Fitting a Minibinder to a Putative Protease/Amidase

A site that combines oily side chains, exposed backbone and charged groups poses a chemical problem: a binder must cover the nonpolar surface while replacing the hydrogen bonds that polar atoms would otherwise make with water. The target here was such a surface on a putative intracellular protease/amidase from Actinomycetes. All structures and effects below were computed, with designs judged at the predicted interface, and none was measured.

Target sequence: MRPGRGARSPRSPQLESPLVLADIDTAAYDAVFYPGGHGPMEDLASDADSARVITETLAADKPVALVCHGPAALVATSDAPGGPPFAGRRLTAFTNAEETQGGLAAKAPWLLQDRLRELGADFVEAEPWGPHVVVDGRLLTGQNPASSLPLAQELSAALR

Starting binder, 63 residues: MEEFKKIDDEVFEKLLVSFLEKSEKGIPEPKVYFSEDDRIKIVPYPSKKSRESFAVFIKKKNK

Computed backbone of the complex, before any changes:
């Protein structure tokens, strides 16, 4: 190593070389959890690497758990060979009612509940803001933030 | 994080819930967590496209 070219003080914080979904080998893991937040509607919903992770994980009979807006990541699987892996399956996600009550429905370019139904999900809706989890095989979904703990409990049980 | 904690199902469940809160605050640092019985390893993993989204990967150590 040439000492005069910065080798002695490399830029090596984890932030310069973050782990990315493209580099994930799903065979190395037993489950994946998609927490909510606003980002999934903007990025994961169209992310091919995320779609690969979901598709491979479910195909290997391993849990995929998604909560609140996290189910937006399922939308990216719409182009999967054979169609989206959630088609015809029971699931939940942040509902149109919750988007409306949260004041965001009129501003959003699309509504998560509507989009998942369009792609063939058997969407199961419960009361706004109450805890609600749907389990369909290895697909585990929670409607809203209040559903995070019961979803985590279902995931814990599935991993035993 | 290699910090030893008594991690049972309740601690694991609370850790997962904490990632909802972290997703509202941006991408968390990649970390490795262990349960006390060494059955689950949780690795946060940020999306390439989004600076505000991530997925959490779970690895059971051995059965």
């Amino acid at each position: 190593m040439r000492p005069g070219r910065g080798a002695r003080s490399p830029r090596s914080p984890q932030l310069e070389s973050p782990l990315v979904l493209a580099d994930i080998d799903t065979a190395a893991y037993d489950a994946v959890f998609y927490p909510g937040g606003h980002g999934p509607m903007e990025d994961l919903a169209s992310d091919a690497d995320s779609a690969r992770v979901i598709t491979e994980t479910l195909a290997a009979d391993k849990p995929v758990a998604l909560v609140c807006h996290g189910p937006a990541a399922l939308v990216a699987t719409s182009d999967a060979p054979g169609g989206p892996p959630f088609a015809g399956r029971r699931l939940t996600a942040f509902t149109n009612a919750e988007e409306t009550q949260g004041g965001l429905a009129a501003k959003a370019p699309w509504l998560l509940q509507d989009r998942l139904r369009e792609l063939g999900a058997d969407f199961v809706e419960a009361e706004p803001w109450g805890p609600h989890v749907v389990v369909d095989g290895r697909l585990l979904t929670g409607q809203n933030p209040a559903s995070s703990l019961p979803l985590a409990q279902e995931l814990s049980a599935a991993l035993r | 994080m290699e910090e030893f904690k008594k991690i049972d199902d309740e601690v694991f469940e609370k850790l997962l819930v904490s990632f909802l809160e972290k997703s509202e605050k941006g991408i968390p640092e990649p970390k490795v967590y262990f349960s006390e019985d060494d059955r689950i390893k949780i690795v946060p993993y940020p999306s390439k496209k989004s600076r505000e989204s991530f997925a959490v990967f779970i690895k059971k150590k051995n059965k």

In the starting model, the binder's helix lay against the target's helix around A152 and S156. Its second strand paired with the target's backbone at D30, A31 and F33, while its first lay beside the target's L19 and L21. Each mutant was made from the best design so far and compared with it.

The first mutant was E24→H/K48→R. E24 had only grazed the target's G37, and K48 had rested on the target's V20. The score was essentially unchanged, and neither mutation was kept. H24 found no steady partner, while R48 lay on V20 as the lysine had, one long, positive side chain standing in for another.

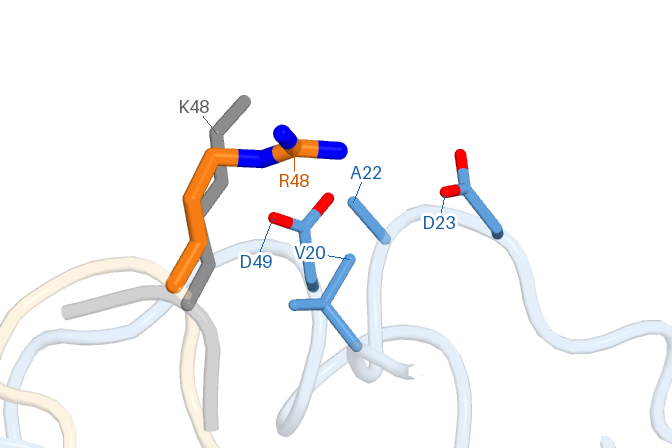
K48→R near the target's V20, A22, D23 and D49, with the old side chain gray, the new one orange and target residues blue. Throughout, dashed lines are the polar contacts of just the one model drawn; the discussion ignores those that don't recur across predictions.

In P46→L/S53→G, the proline had packed on the target's L19, and the serine had contacted the target's G39, D43 and L44. This mutant was predicted to stabilize the complex and became the best design so far. L46 packed on the target's P18 and formed backbone hydrogen bonds with its L19 and L21, while G53 bonded to D43 through the backbone. Proline lacks an amide hydrogen, so replacing it plausibly let the strand pair, though neither mutation was tested alone.

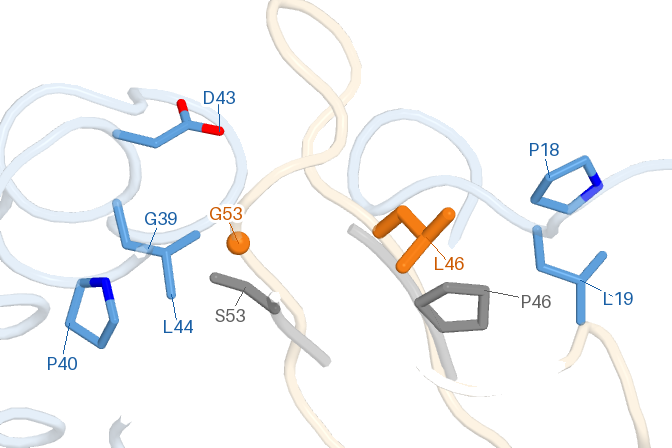
P46→L/S53→G with the target's P18, L19, G39, D43 and L44.

S35→Q/I58→M changed a loop serine with no steady target contact and an isoleucine that packed on the target's A31 and paired with its backbone. The mutant was inferior by the score and was dropped. Q35 remained unengaged, while M58 kept the pairing and also reached the target's V32, F33, L155 and L159. These added contacts did not explain the loss.

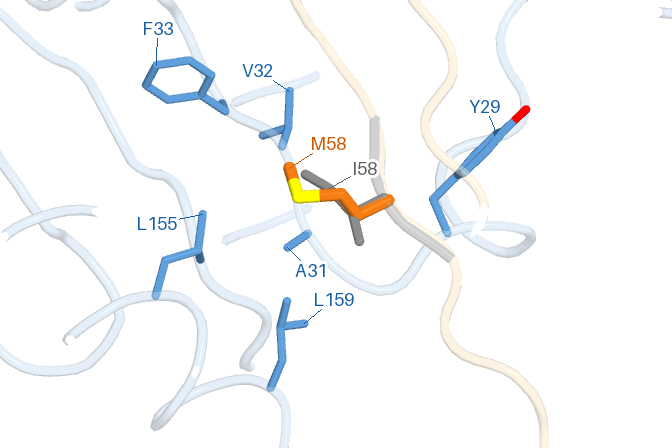
I58→M among the target's A31, V32, F33, L155 and L159.

E52→F removed a negative charge near the target's equally negative E42. Binding was predicted to be much weaker, and the glutamate stayed. The complex could not be modelled with confidence, leaving the cause uncertain; a large, oily ring may have suited this polar loop poorly.

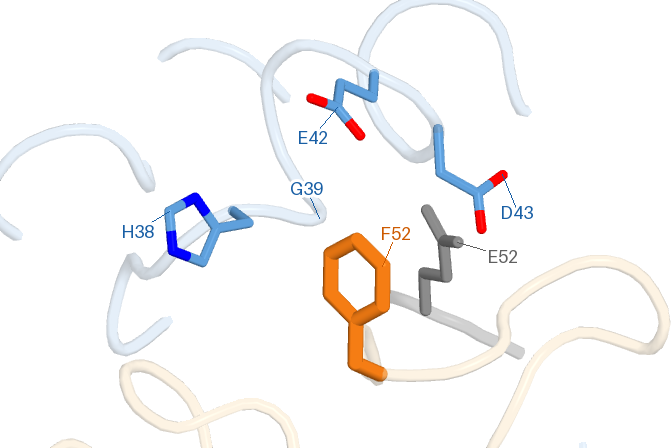
E52→F, laid onto the earlier design's pose, near the target's H38, G39, E42 and D43.

F12→L shrank a helix residue that lay across the target's L155, S156 and L159. It made no clear difference to the score and was not adopted. L12 touched only S156, suggesting that the ring's longer reach was dispensable.

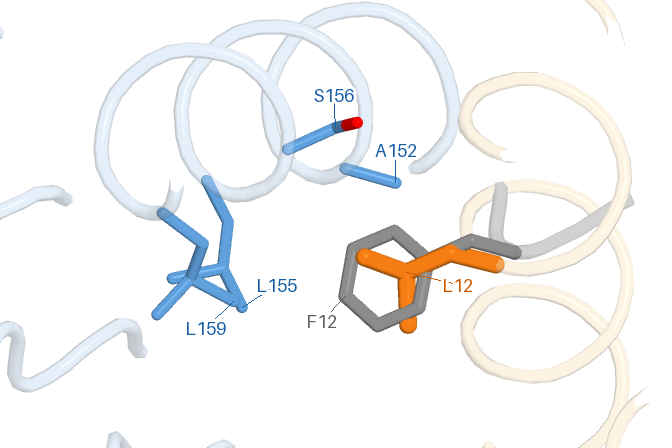
F12→L beside the target's A152, L155, S156 and L159.

Next came K31→L/F54→S, at residues that packed on the target's Q14 and P35, respectively. The pair was predicted to destabilize the complex greatly and was discarded. No reliable placement emerged. Aromatic rings pack well against proline, and serine would offer little of that surface, but the lysine mutation could also have mattered.

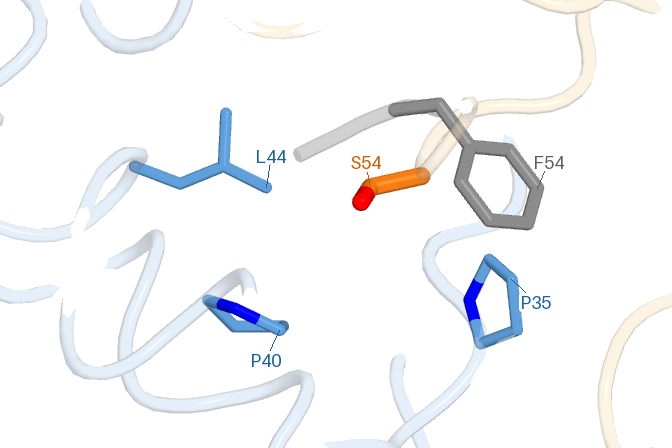
F54→S near the target's P35, P40 and L44.

In S23→A/K60→R, the serine had brushed the target's P35, G36 and G37, while the lysine had bonded to the target's D30 and L159 and packed on the latter. Predicted to bind more tightly, this mutant became the best design so far. A23 settled on P35, and R60 kept the backbone bond to D30 and the packing on L159. Alanine favors helices and offers proline a nonpolar partner, which may account for the gain, although arginine could have shared in it.

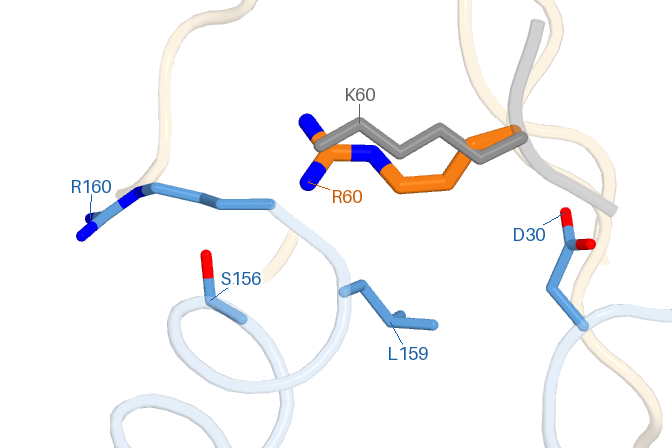
K60→R beside the target's D30, S156, L159 and R160.

L20→Y/L46→A/K59→P touched three elements of the binder. L20 had packed on the target's F33, V67, P145 and S148, L46 had paired with the target's backbone, and K59 had met the target's Y29 and formed a salt bridge with its D30. The mutant was far inferior by the score and was rejected. Its pose was uncertain. Tyrosine may have crowded its niche, alanine offered less packing, and proline could have distorted the strand.

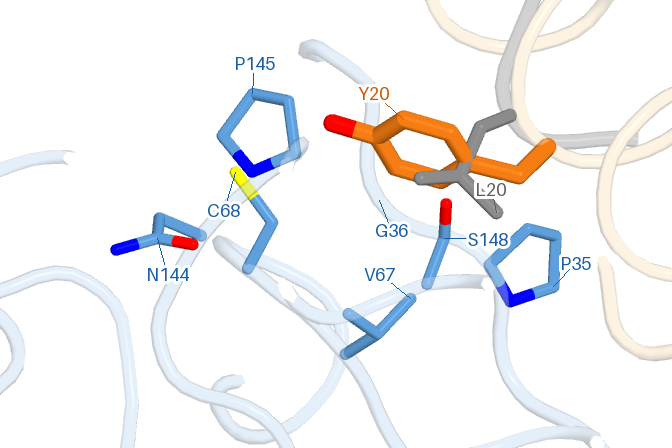
L20→Y among the target's P35, V67, C68, P145 and S148.

E52→Q/F57→I altered a glutamate whose backbone bonded to the target's D43 and a ring nestled among the target's L21, I24, Y29, V32 and V53. This combination was predicted to bind much more weakly and was not kept. Q52 had no steady contact, I57 reached only I24 and Y29, and the binder's V43 and Y45 lost their packing on Y29. The hydrophobic cluster appeared to loosen, though either mutation could have been responsible.

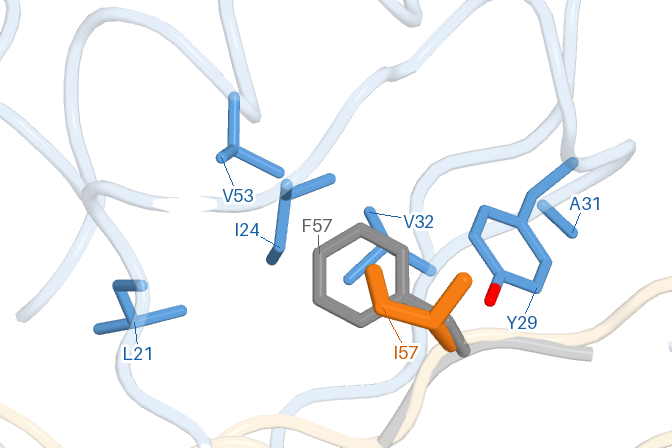
F57→I among the target's L21, I24, Y29, V32 and V53.

V43→S/I58→M replaced a valine on the target's Y29 and, again, the isoleucine on its A31. The prediction was a strongly destabilized complex, so both were dropped. There was no dependable pose. Methionine had allowed one before, which cast some suspicion on putting polar serine against the tyrosine ring.

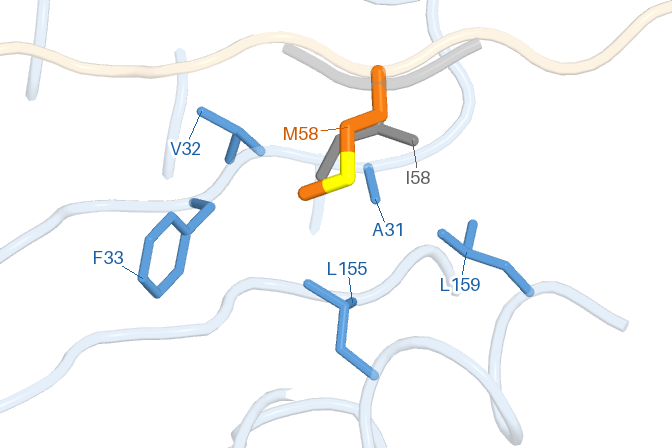
I58→M near the target's A31, V32, F33, L155 and L159.

D9→E lengthened an acid that hydrogen-bonded to the target's S156 and formed a salt bridge with its R160. The mutant was superior by the score and became the best design so far. E9 kept the bridge and packed on S156, which now hydrogen-bonded to the binder's E13. The extra methylene probably added packing while keeping the charge within reach of the arginine.

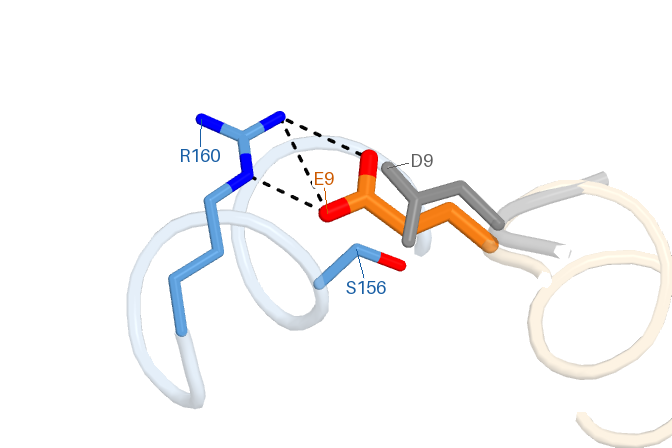
D9→E with the target's S156 and R160.

F34→W/F57→E changed a loop ring lying on the target's R11 and P13, along with the ring in the cluster around the target's I24. Much weaker binding was predicted, and the mutant was set aside. The model gave no trustworthy arrangement. Burying a charge among oily side chains was the likelier problem, though tryptophan was not tested separately.

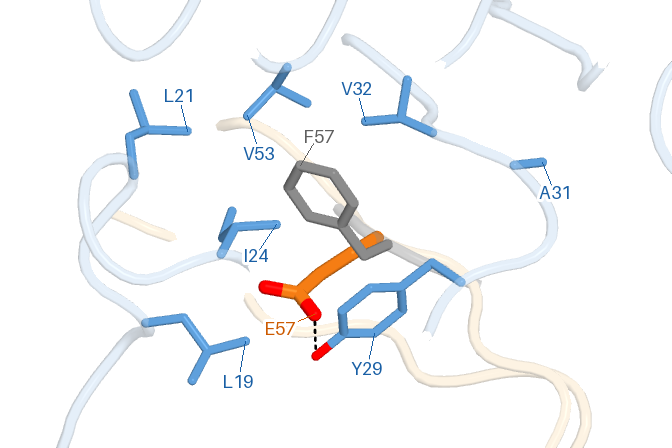
F57→E among the target's L21, I24, Y29, V32 and V53.

Y45→I replaced a tyrosine that covered the target's L19, V20, L21 and I24 and both packed on and hydrogen-bonded to its Y29. This mutation was predicted to destabilize the complex severely and was not retained. I45 kept the aliphatic contacts but lost Y29, and the binder's L46 slipped off the target's P18. Hydrophobicity alone apparently could not replace tyrosine's reach and hydroxyl.

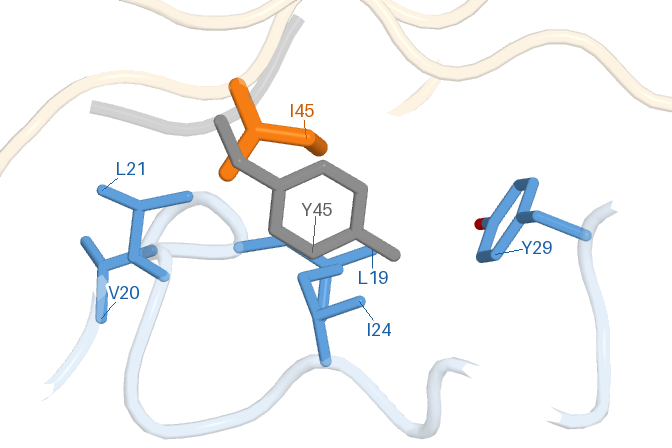
Y45→I beside the target's L19, V20, L21, I24 and Y29.

In L16→D/R60→H, the leucine had packed on the target's F33 and A152, and the arginine had contacted the target's D30 and L159. The result was far inferior by the score and was discarded. D16 had no steady partner, H60 kept only its backbone bond to D30, and the binder's E9 lost its salt bridge. A charge on the helix's oily face probably pushed it away, with histidine perhaps adding to the loss.

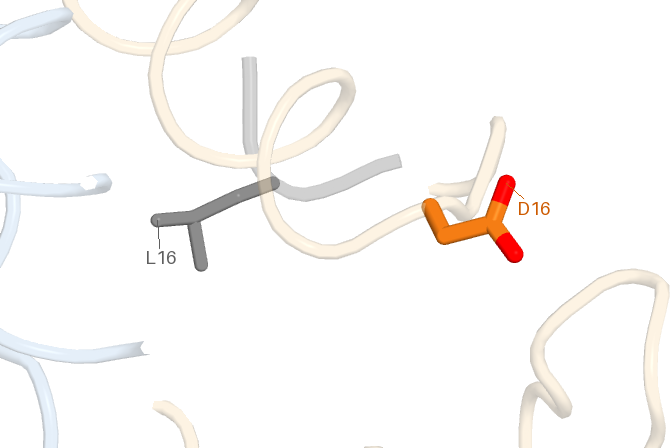
L16→D, with the old binder laid onto the new pose and no target residue close enough to be drawn.

L16→P/F57→N revisited that leucine and the ring packed near the target's I24 and V32. It was predicted to bind far more weakly, and neither mutation was kept. The binding mode was unresolved. Proline could have broken the helix, and asparagine would have brought a polar amide into nonpolar surroundings.

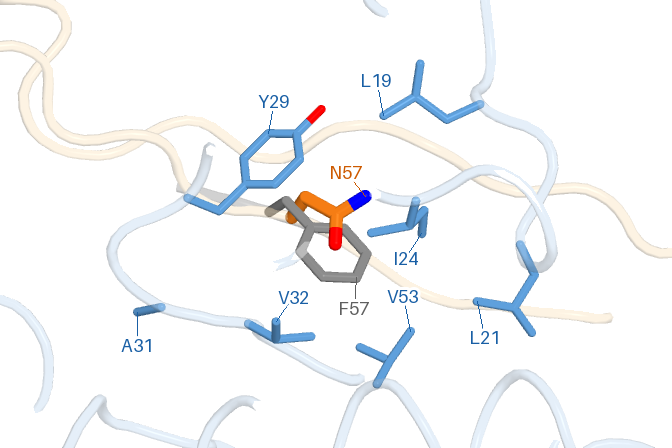
F57→N among the target's L21, I24, Y29, V32 and V53.

K25→A/F34→R/Y45→I altered a lysine without steady contacts, the ring on the target's R11 and P13, and the tyrosine reaching its Y29. A large destabilization was predicted, and the mutant was dropped. Neither A25 nor R34 engaged the target, and I45 again missed Y29. Since Y45→I had been very costly alone, it probably sufficed to explain this result.

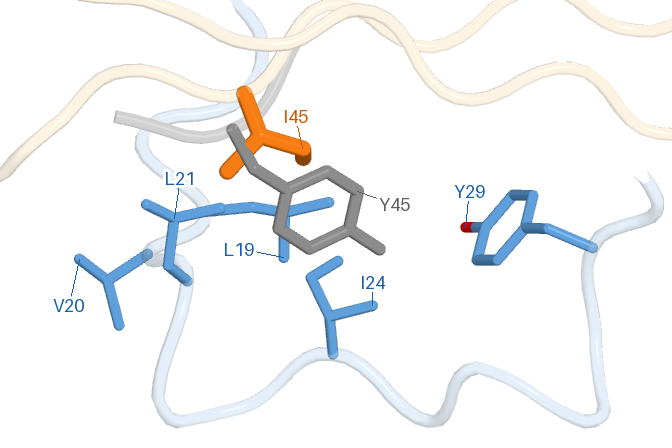
Y45→I against the target's L19, V20, L21, I24 and Y29.

In F19→I/L20→A/F34→R, the old residues had rested on the target's P35, its P145, and its R11 and P13, respectively. The mutant was predicted to bind more tightly and became the best design so far. I19 stayed on P35, A20 touched the target's F33, and R34 only skimmed R11. Meanwhile the binder's E24 packed on the target's G36 and C68 and hydrogen-bonded to the backbone of its G37. Smaller side chains may have let the helix settle closer, but no single mutation could be credited.

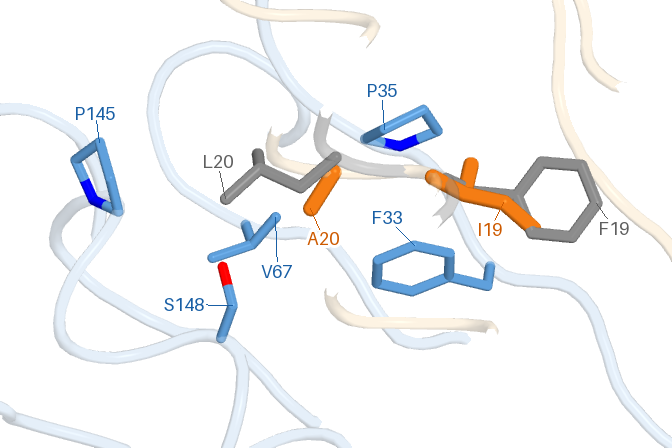
F19→I/L20→A with the target's F33, P35, V67, P145 and S148.

F12→L/F57→V trimmed the ring on the target's L155 and L159 and the ring in the cluster around its I24. The score barely moved, and the mutant was not adopted. L12 touched the target's S156, while V57 retained the target's I24, Y29 and V32. A ring was therefore apparently not essential at position 57, and the earlier loss with isoleucine may have owed something to E52→Q or to the different background.

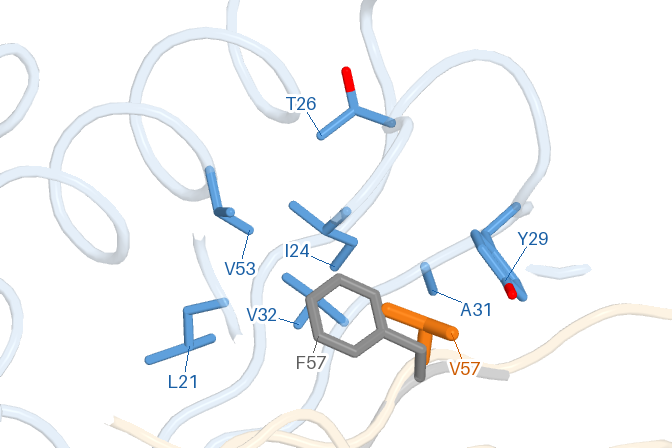
F57→V among the target's L21, I24, Y29, V32 and V53.

The best design overall carried D9→E/F19→I/L20→A/S23→A/F34→R/P46→L/S53→G/K60→R. It was far superior to the starting binder by the score, and its interface was predicted with confidence.

Final sequence: MEEFKKIDEEVFEKLLVSIAEKAEKGIPEPKVYRSEDDRIKIVPYLSKKSREGFAVFIKRKNK

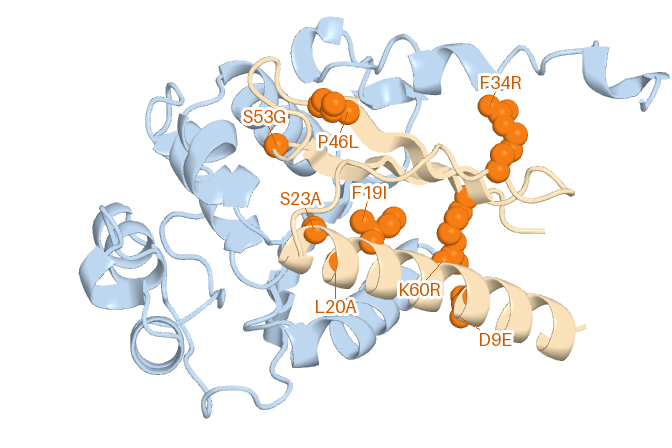
The final complex, with the target pale blue, the binder pale orange and the side chains that differ from the start as orange spheres.

For this target, the predictions favored two paired binder strands and a closely fitted helix. One strand used tyrosine at 45 to reach the target's Y29, valine at 43 beside it, and leucine rather than proline at 46 to pair with the target's L19 and L21. The other paired through positions 56, 58 and 60, with a ring at 54 on the target's P35 and a nonpolar side chain at 57, where phenylalanine reached furthest. On the helix, the favored designs had leucine at 16 against the target's F33, alanines at 20 and 23, glutamate at 24 by the target's G37, and glutamate at 9 for its R160; position 12 accepted phenylalanine or leucine. The predictions argued against isoleucine at 45 and phenylalanine at 52 and, less directly because those mutations came in combinations, against polar or charged residues at 16, 43, 54 and 57, tyrosine at 20, and proline within the helix or paired strands.